# Side-chain swaps in a minibinder for a MaoC-like protein

The starting design is an 80-residue minibinder that rests a helix and nearby loops against a MaoC-like domain-containing protein from Pseudomonadota.

Target sequence: MTALYTYDSFTPDRVLGHWEEPLDPGLLALWERLFGAQAQDAPARQAGLAVALMMRAYLNVVTPRPPGNIHARQALSVHGLPCSGERVRSTVRCVSKEMRGERRYLQLEVAGEGAGGRPLYTGRMNLIWAA

Starting binder: MTQTVNPPNKFIGKLGTFDDPVDDEEEAKHIALARLYYETGENIEDAEVEVEEDEEENTYTVTVKVDGKTYVYEFEIEED

Predicted complex (target, then binder):
């Protein structure tokens, strides 16, 4: 049984883990149904896909989680465009944590790389941790 | 601030704000739907999406309604 990630589990400046997966053709098909095919190379589509990759990495690395966590803010940088089927390796790292009153603020960074270490995205997540 | 889900049927919640400015409302919609899809598992293909610009605050507000729930995302707009 994997131990629950609580606020005390996090150490600033520590890598929490890695997640590697190919860019899912099913996700690409869903996005095409939502936004249309003509938007395939648009910056907006790439930002949405980067958020999707970041969220999957976070959800699969930082597990199990207490119920009630809040993803309050994020920042995202897109460095490159992944190809369909390209394996994306994401690294999840704790940047900082801070108590503000009774709230447990946590900042994580997720960085995704493609083939050969090509930078694809860097995301920063500001979270309020439930336990 | 938070993704809050209250009892079924109808609710209004504000999920959070994004610090990274967006270039246009399409970028805001893509990011909001990606967040919602992975955080909640909602069927975003059935969602009603509305984008509202506040020129005084220079923000977009993306409102997503699905299965009787309302999710709200707020974005700063990138300045020229």
């Amino acid at each position: 049984m994997t131990a629950l990630y609580t606020y005390d589990s996090f150490t600033p400046d520590r890598v929490l883990g890695h997640w590697e997966e190919p860019l899912d053709p099913g996700l690409l098909a869903l996005w095409e149904r939502l936004f249309g095919a003509q938007a395939q190379d648009a910056p907006a589509r790439q930002a949405g896909l980067a958020v999707a990759l970041m969220m999957r990495a976070y959800l699969n690395v930082v597990t199990p989680r207490p119920p009630g966590n809040i993803h309050a803010r994020q920042a995202l940088s897109v460095h490159g465009l992944p190809c369909s089927g390209e394996r994306v390796r994401s690294t999840v790292r704790c940047v900082s944590k801070e108590m503000r009153g009774e709230r447990r603020y946590l900042q994580l960074e997720v960085a995704g790389e493609g083939a050969g270490g090509r930078p694809l995205y860097t995301g920063r997540m500001n979270l309020i941790w439930a336990a | 601030m938070t993704q809050t889900v209250n009892p079924p049927n109808k609710f209004i919640g504000k999920l959070g704000t994004f610090d990274d400015p967006v270039d246009d409302e399409e970028e805001a919609k893509h990011i909001a739907l990606a967040r919602l899809y992975y955080e909640t598992g909602e069927n975003i293909e059935d969602a009603e999406v509305e984008v509202e610009e506040d020129e005084e605050e220079n923000t977009y507000t993306v409102t997503v309604k699905v299965d009787g729930k309302t999710y709200v995302y707020e974005f700063e707009i990138e300045e020229d």

The binder's helix sets H30, I31, A34 and Y38 against a largely nonpolar surface that includes target W31, F35, A47, V51 and M55. Binder residues 17 to 20 follow the target strand from A72 to L76, while binder R35 and E39 hydrogen-bond to target H71. All structures and binding effects here come from computation, not experiment.

## Round 1: E27→W and R35→Y

Q: What happens when E27→W and R35→Y put aromatic rings on the binder's helix?

A: Predicted binding is weaker, so the starting design remains the current lead. E27 lies against target A44 and A47, and R35 touches target V51 and hydrogen-bonds to H71. The variant cannot be placed reliably, and neither swap can be blamed alone.

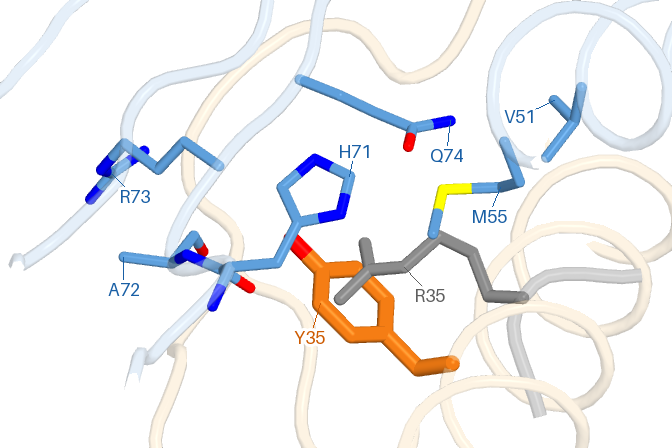
R35→Y overlaid on the earlier pose near target V51, M55 and H71, with the old side chain gray, the new one orange and target residues blue. In every panel, a dashed line is a polar contact in that particular model; the text goes by what most predictions agree on, which may be fewer bonds.

## Round 2: E39→A

Q: How does trimming a helix side chain with E39→A play out?

A: The swap weakens predicted binding. E39 rests against target M55 and hydrogen-bonds to H71. The new pose is uncertain, but alanine's side chain cannot make that bond and has less reach, which may explain the loss.

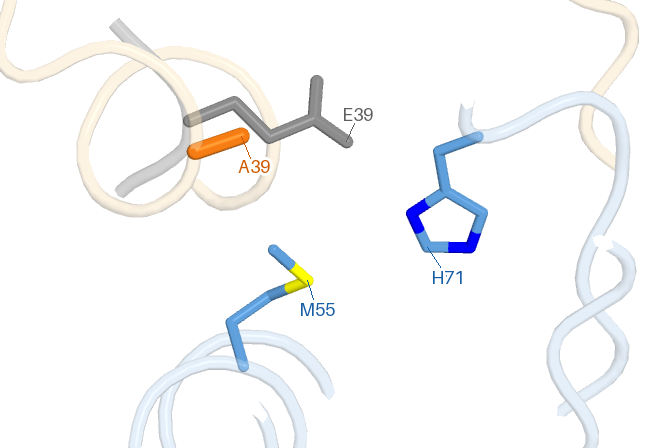
E39→A beside target M55 and H71.

## Round 3: A34→W

Q: What does A34→W do in the middle of the helix?

A: Predicted binding is much weaker. A34 nestles among target W31, G48 and V51, where glycine allows a close approach. No dependable pose emerges, and the likely reason is that an indole ring has no room there.

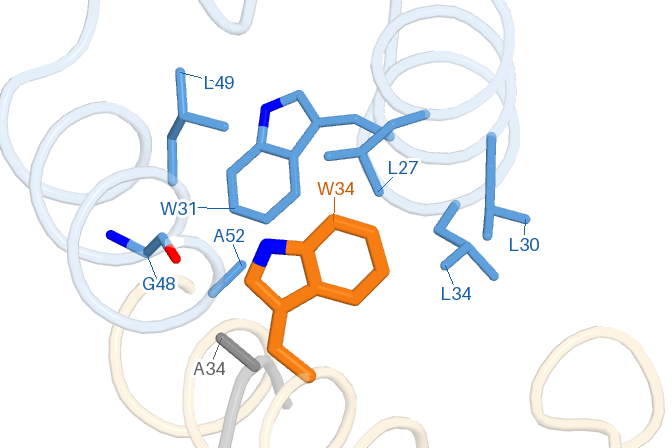
A34→W among target W31, G48 and A52.

## Round 4: F18→I and E45→K

Q: How do the loop swaps F18→I and E45→K fare together?

A: They weaken predicted binding sharply. F18 touches target Q74, while E45 lies along target L30 and L34 and forms a salt bridge with R33. Lysine would bring like charges together, a plausible cost, but the pose is unresolved and the swaps are not separated.

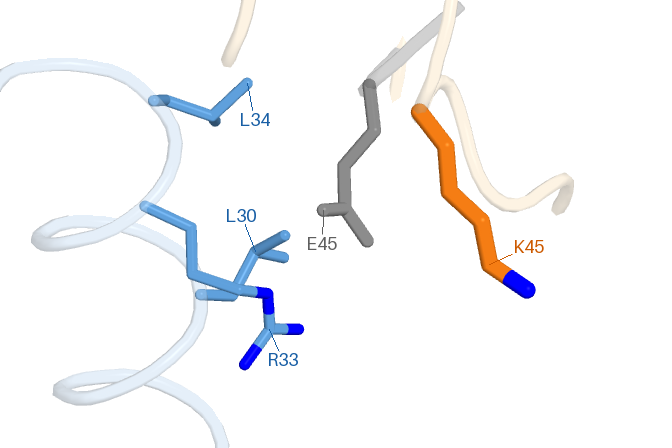
E45→K overlaid on the earlier pose near target L30, R33 and L34.

## Round 5: D20→S

Q: What follows from D20→S in a binder loop?

A: Predicted binding is stronger, and this variant becomes the current lead. Serine keeps aspartate's contact with target A75 and its hydrogen bond to the L76 backbone, and also settles against L76. A small, neutral group probably suits these nonpolar neighbours better than a charge. Elsewhere, binder H30 trades packing against target W31 for a hydrogen bond to it.

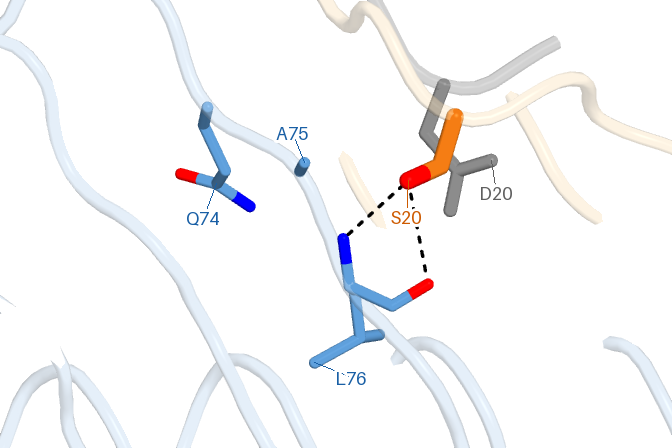
D20→S beside target Q74, A75 and L76.

## Round 6: E26→H

Q: With S20 in place, what is the effect of E26→H on the helix?

A: Predicted binding falls steeply. E26 only grazes target F35 and A44, and the histidine variant has no trustworthy placement, so the contacts do not explain a loss this large.

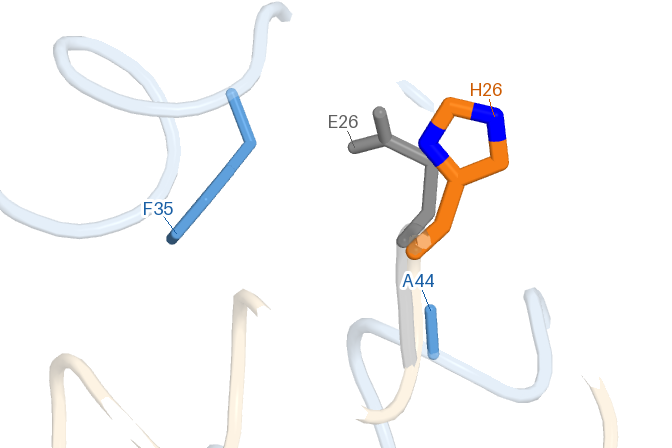
E26→H near target F35 and A44.

## Round 7: Y38→F and E45→R

Q: What comes of pairing Y38→F in the helix with E45→R in a loop?

A: The pair gives much weaker predicted binding, with no reliable pose. Y38 lies against target A52, M55 and R56, and phenylalanine keeps its ring but drops the hydroxyl. Arginine removes the acid facing target R33. Charge reversal at binder position 45 is a suspect shared with round 4, though neither round isolates it.

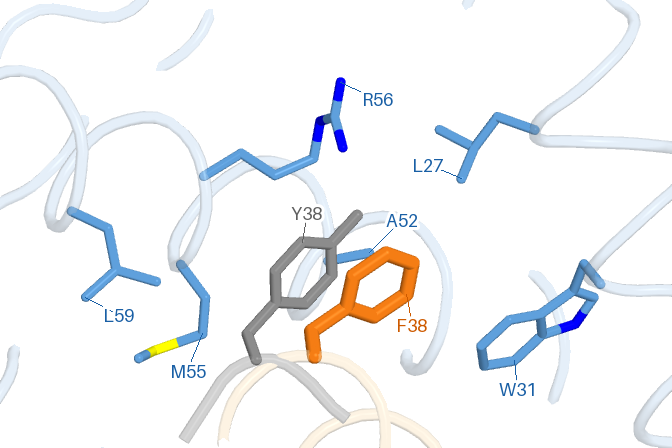
Y38→F among target A52, M55 and R56.

## Round 8: V5→Q and D23→K

Q: How does the design respond to V5→Q and D23→K, both in loops?

A: Predicted binding strengthens, and both swaps join the current lead. Neither position holds a steady contact with the target before or after, and a backbone hydrogen bond between binder T17 and target Q74 is lost. The contacts do not account for the gain, and neither swap can take sole credit.

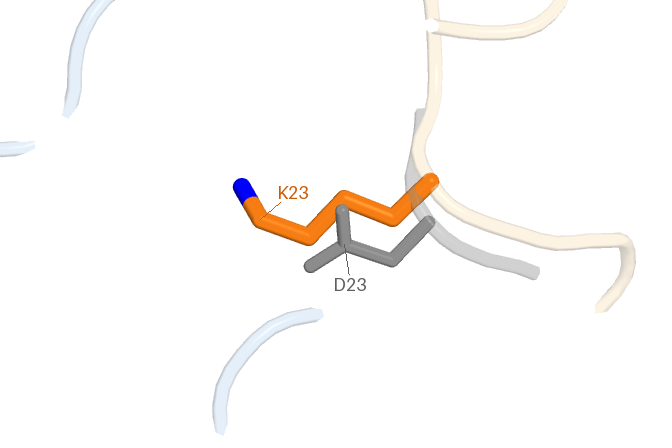
D23→K, with no target residue close enough to draw.

## Round 9: R35→Q

Q: What does R35→Q do on the helix?

A: It makes predicted binding stronger and is carried forward. Arginine touches target V51 and hydrogen-bonds to the side chain and backbone of H71. Glutamine instead leans on target M55 and hydrogen-bonds to Q74.

Along the helix, binder E26 now meets target A44, binder H30 bonds to target Q38, and binder Y38 reaches target L27. The shorter, neutral side chain may let the whole helix seat better.

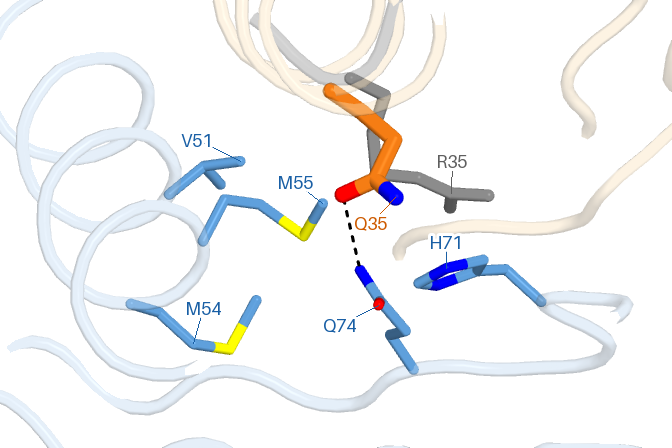
R35→Q among target V51, M55, H71 and Q74.

## Round 10: I44→V

Q: What is the result of shortening a loop side chain with I44→V?

A: Predicted binding is weaker. Isoleucine spans target W31 and L34, whereas valine reaches only L34, so the extra carbon seems to provide useful nonpolar cover. Binder H30 also goes from hydrogen-bonding with target W31 to simply resting against it.

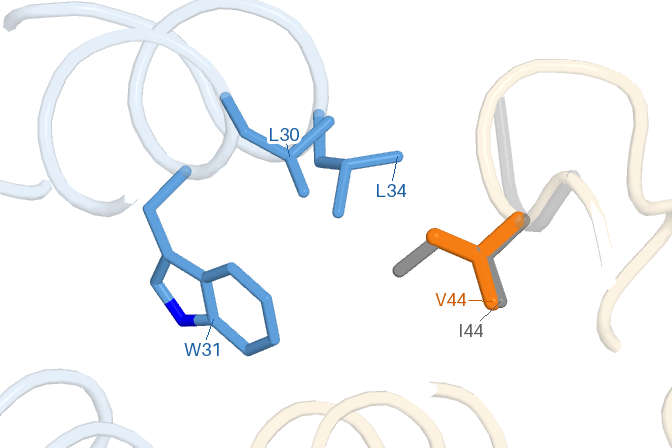
I44→V beside target L30, W31 and L34.

## Round 11: F18→D

Q: How does exchanging a ring for an acid, F18→D, turn out?

A: Much weaker binding is predicted. F18 has no steady target contact in the current lead, and aspartate only brushes target R73. Hydrogen bonds appear from binder G16 to target Q74 and from binder E39 to target H71, but those from binder H30 to target W31 and from binder Q35 to target Q74 vanish. The harm may be indirect, through a change in the loop's shape.

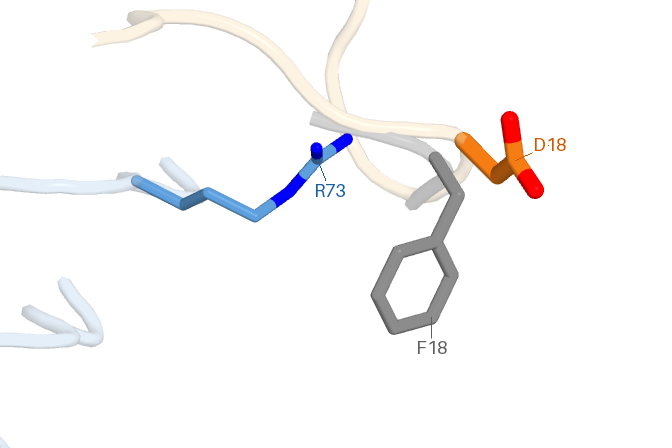
F18→D near target R73.

## Round 12: A34→K

Q: What happens with a long, flexible side chain in the helix, A34→K?

A: Predicted binding drops heavily, and the variant finds no convincing pose. Lysine brings length and charge to the spot where alanine fits against target W31, G48 and V51. Since tryptophan also fares badly here, size is the likeliest common cause.

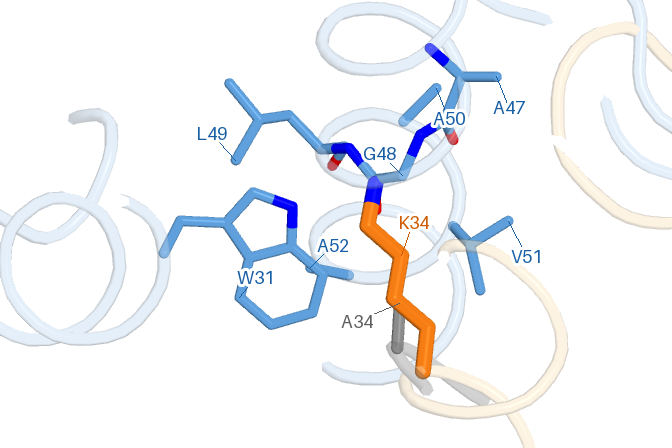
A34→K overlaid on the earlier pose near target W31, G48 and V51.

## Round 13: I31→R and Q35→V

Q: What do the helix swaps I31→R and Q35→V do in combination?

A: Together they leave predicted binding much weaker. Arginine keeps isoleucine's contacts with target A47 and V51, adds L76 and hydrogen-bonds to Q74. Valine touches target M55 and H71 but lacks glutamine's bond to Q74. Despite some new packing elsewhere, binder E26 leaves target A44 and binder H30 loses its bond to target Q38. A charge in a nonpolar patch may be costly, but either swap could be responsible.

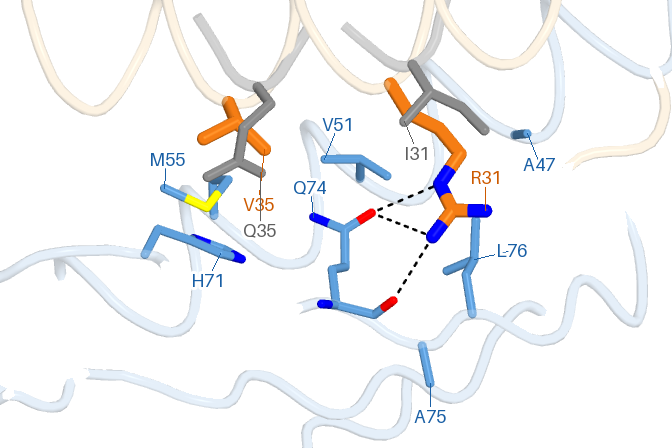
I31→R and Q35→V among target A47, V51, M55, H71 and Q74.

## Round 14: H30→I

Q: How does a nonpolar replacement on the helix, H30→I, perform?

A: Predicted binding is far weaker. Histidine hydrogen-bonds to target W31, Q38 and the A44 backbone while lying against F35, A44 and R45. Isoleucine only touches target W31 and R45, and binder Y38 and I44 lose their respective contacts with target L27 and W31. This site appears to reward a flat ring that can both pack and hydrogen-bond.

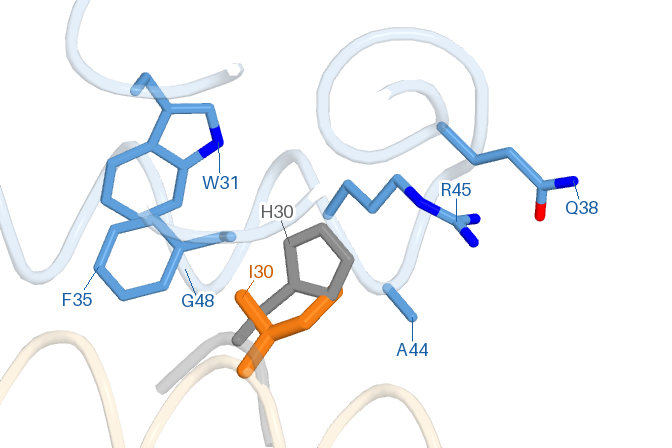
H30→I among target W31, F35, Q38, A44 and R45.

## Round 15: E26→M and Q35→R

Q: What if E26→M accompanies a return to arginine, Q35→R?

A: Predicted binding weakens greatly. Methionine keeps the contact with target A44 and adds F35 and D41. Arginine regains its bonds to target H71 in place of glutamine's to Q74, while binder H30 loses its bonds to target W31 and Q38. Round 9 suggests that arginine contributes to the loss, though methionine's share is unknown.

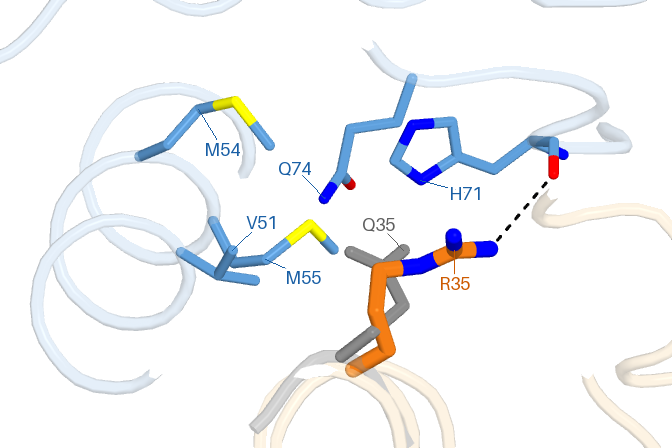
Q35→R among target V51, M55, H71 and Q74.

## Round 16: L15→I

Q: What is the effect of moving a side-chain branch with the loop swap L15→I?

A: Predicted binding is about the same, and the current lead keeps leucine. L15 touches target Q74 and isoleucine has no lasting contact, which suggests that this touch contributes little.

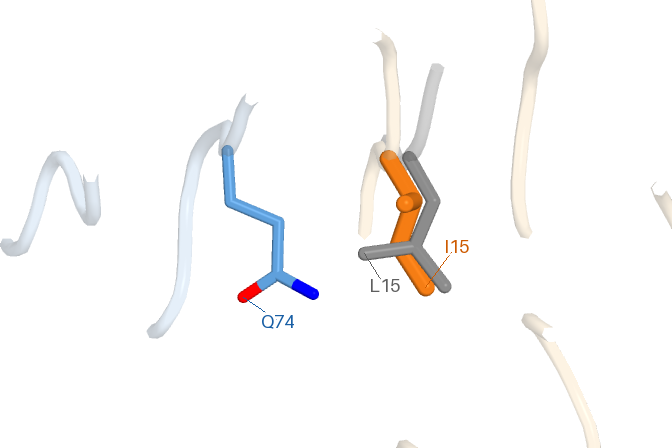
L15→I near target Q74.

## Round 17: E39→D

Q: How does a shorter acid on the helix, E39→D, compare?

A: It gives far weaker predicted binding. Glutamate rests against target H71 in the current lead, and aspartate keeps that contact and adds a hydrogen bond. However, binder H30 loses its bonds to target W31 and Q38, and binder Y38 leaves target L27. Reaching target H71 with a shorter side chain may shift the helix, and a need for length would fit the alanine result too.

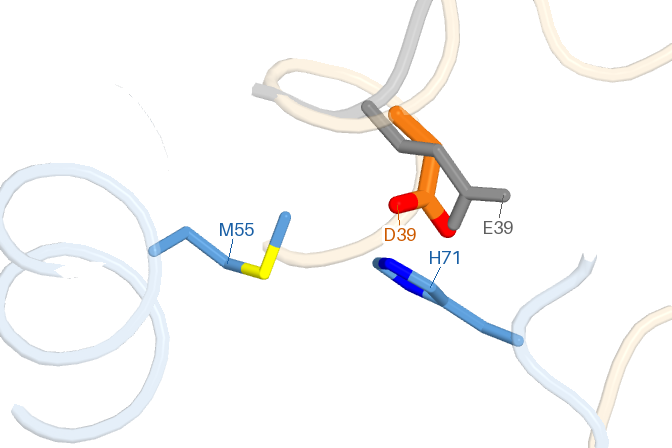
E39→D beside target M55 and H71.

## Round 18: L15→M

Q: What does an unbranched side chain do in the loop, with L15→M?

A: Predicted binding is essentially unchanged, so leucine stays. Methionine gives up the contact with target Q74 and only skims H71. The position seems tolerant, at least of similarly sized nonpolar residues.

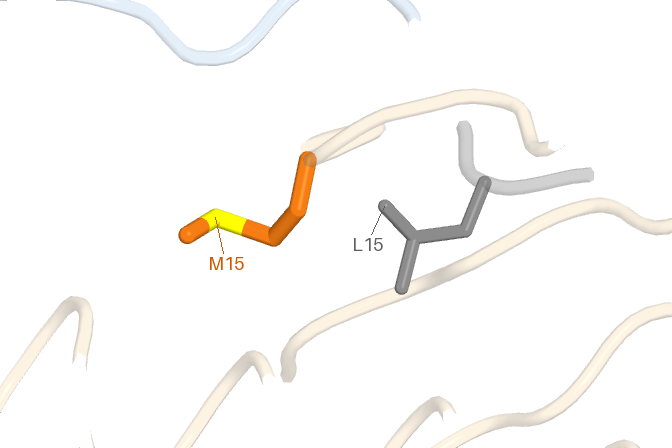
L15→M with the old binder overlaid on the new pose and no target residue close enough to draw.

## Round 19: I31→W

Q: What follows from enlarging a helix side chain with I31→W?

A: The outcome is much weaker predicted binding. Tryptophan retains the contacts with target A47 and V51 and reaches L76, but binder H30 loses its bond to target Q38. The variant with arginine here shows the same pattern, so extra bulk may push the helix off its best seat.

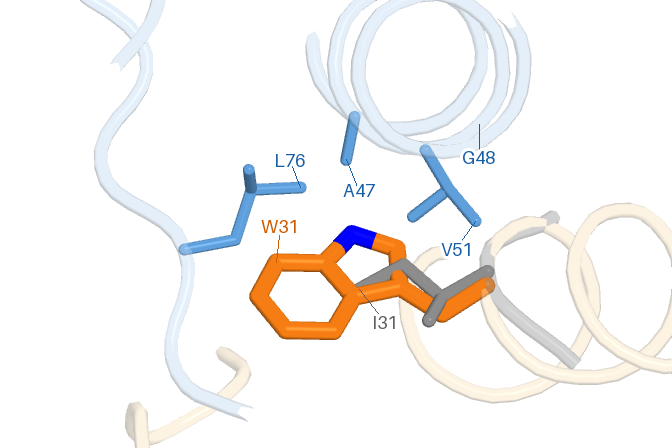
I31→W among target A47, G48, V51 and L76.

## The overall best design

The best design carries V5→Q, D20→S, D23→K and R35→Q. Its predicted binding is much stronger than that of the start, and its interface is modelled with confidence.

Final binder: MTQTQNPPNKFIGKLGTFDSPVKDEEEAKHIALAQLYYETGENIEDAEVEVEEDEEENTYTVTVKVDGKTYVYEFEIEED

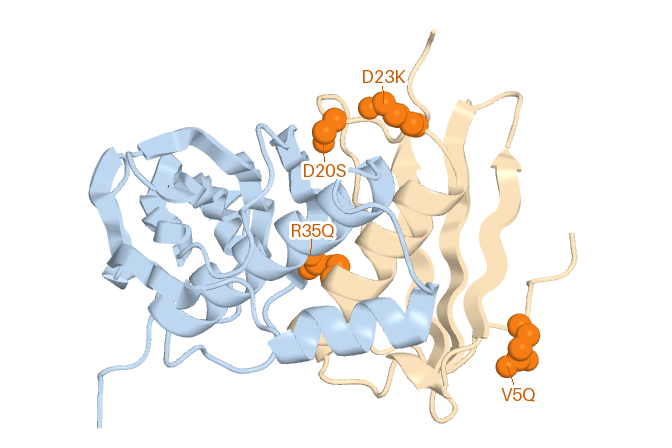
The whole final complex, with the target pale blue, the binder pale orange and side chains that differ from the start as orange spheres.

## What this target wants from a binder

The predictions favor a closely seated helix with side chains of matching size. Binder position 30 does better with histidine, which combines packing with hydrogen bonds to target W31 and Q38. Position 31 suits a moderate nonpolar residue over target A47 and V51, and position 34 a tiny one opposite target G48. Neutral glutamine is preferred at binder position 35, and full-length glutamate at 39. Binder Y38 makes broad contact around target M55, although its hydroxyl is never tested alone.

In the binder's loops, the predictions favor serine at 20 beside target L76, isoleucine at 44 across target W31 and L34, and probably an acid at 45 facing target R33. Binder F18 and E26 are worth keeping despite their sparse contacts, while position 15 allows some freedom.

The swaps to avoid are those that add bulk at binder positions 31 or 34, shorten 39 or 44, or, less certainly, put a positive charge at 45. Several variants gain a local contact yet lose hydrogen bonds at binder H30 and are predicted to bind more weakly, so each swap is best judged across the whole interface.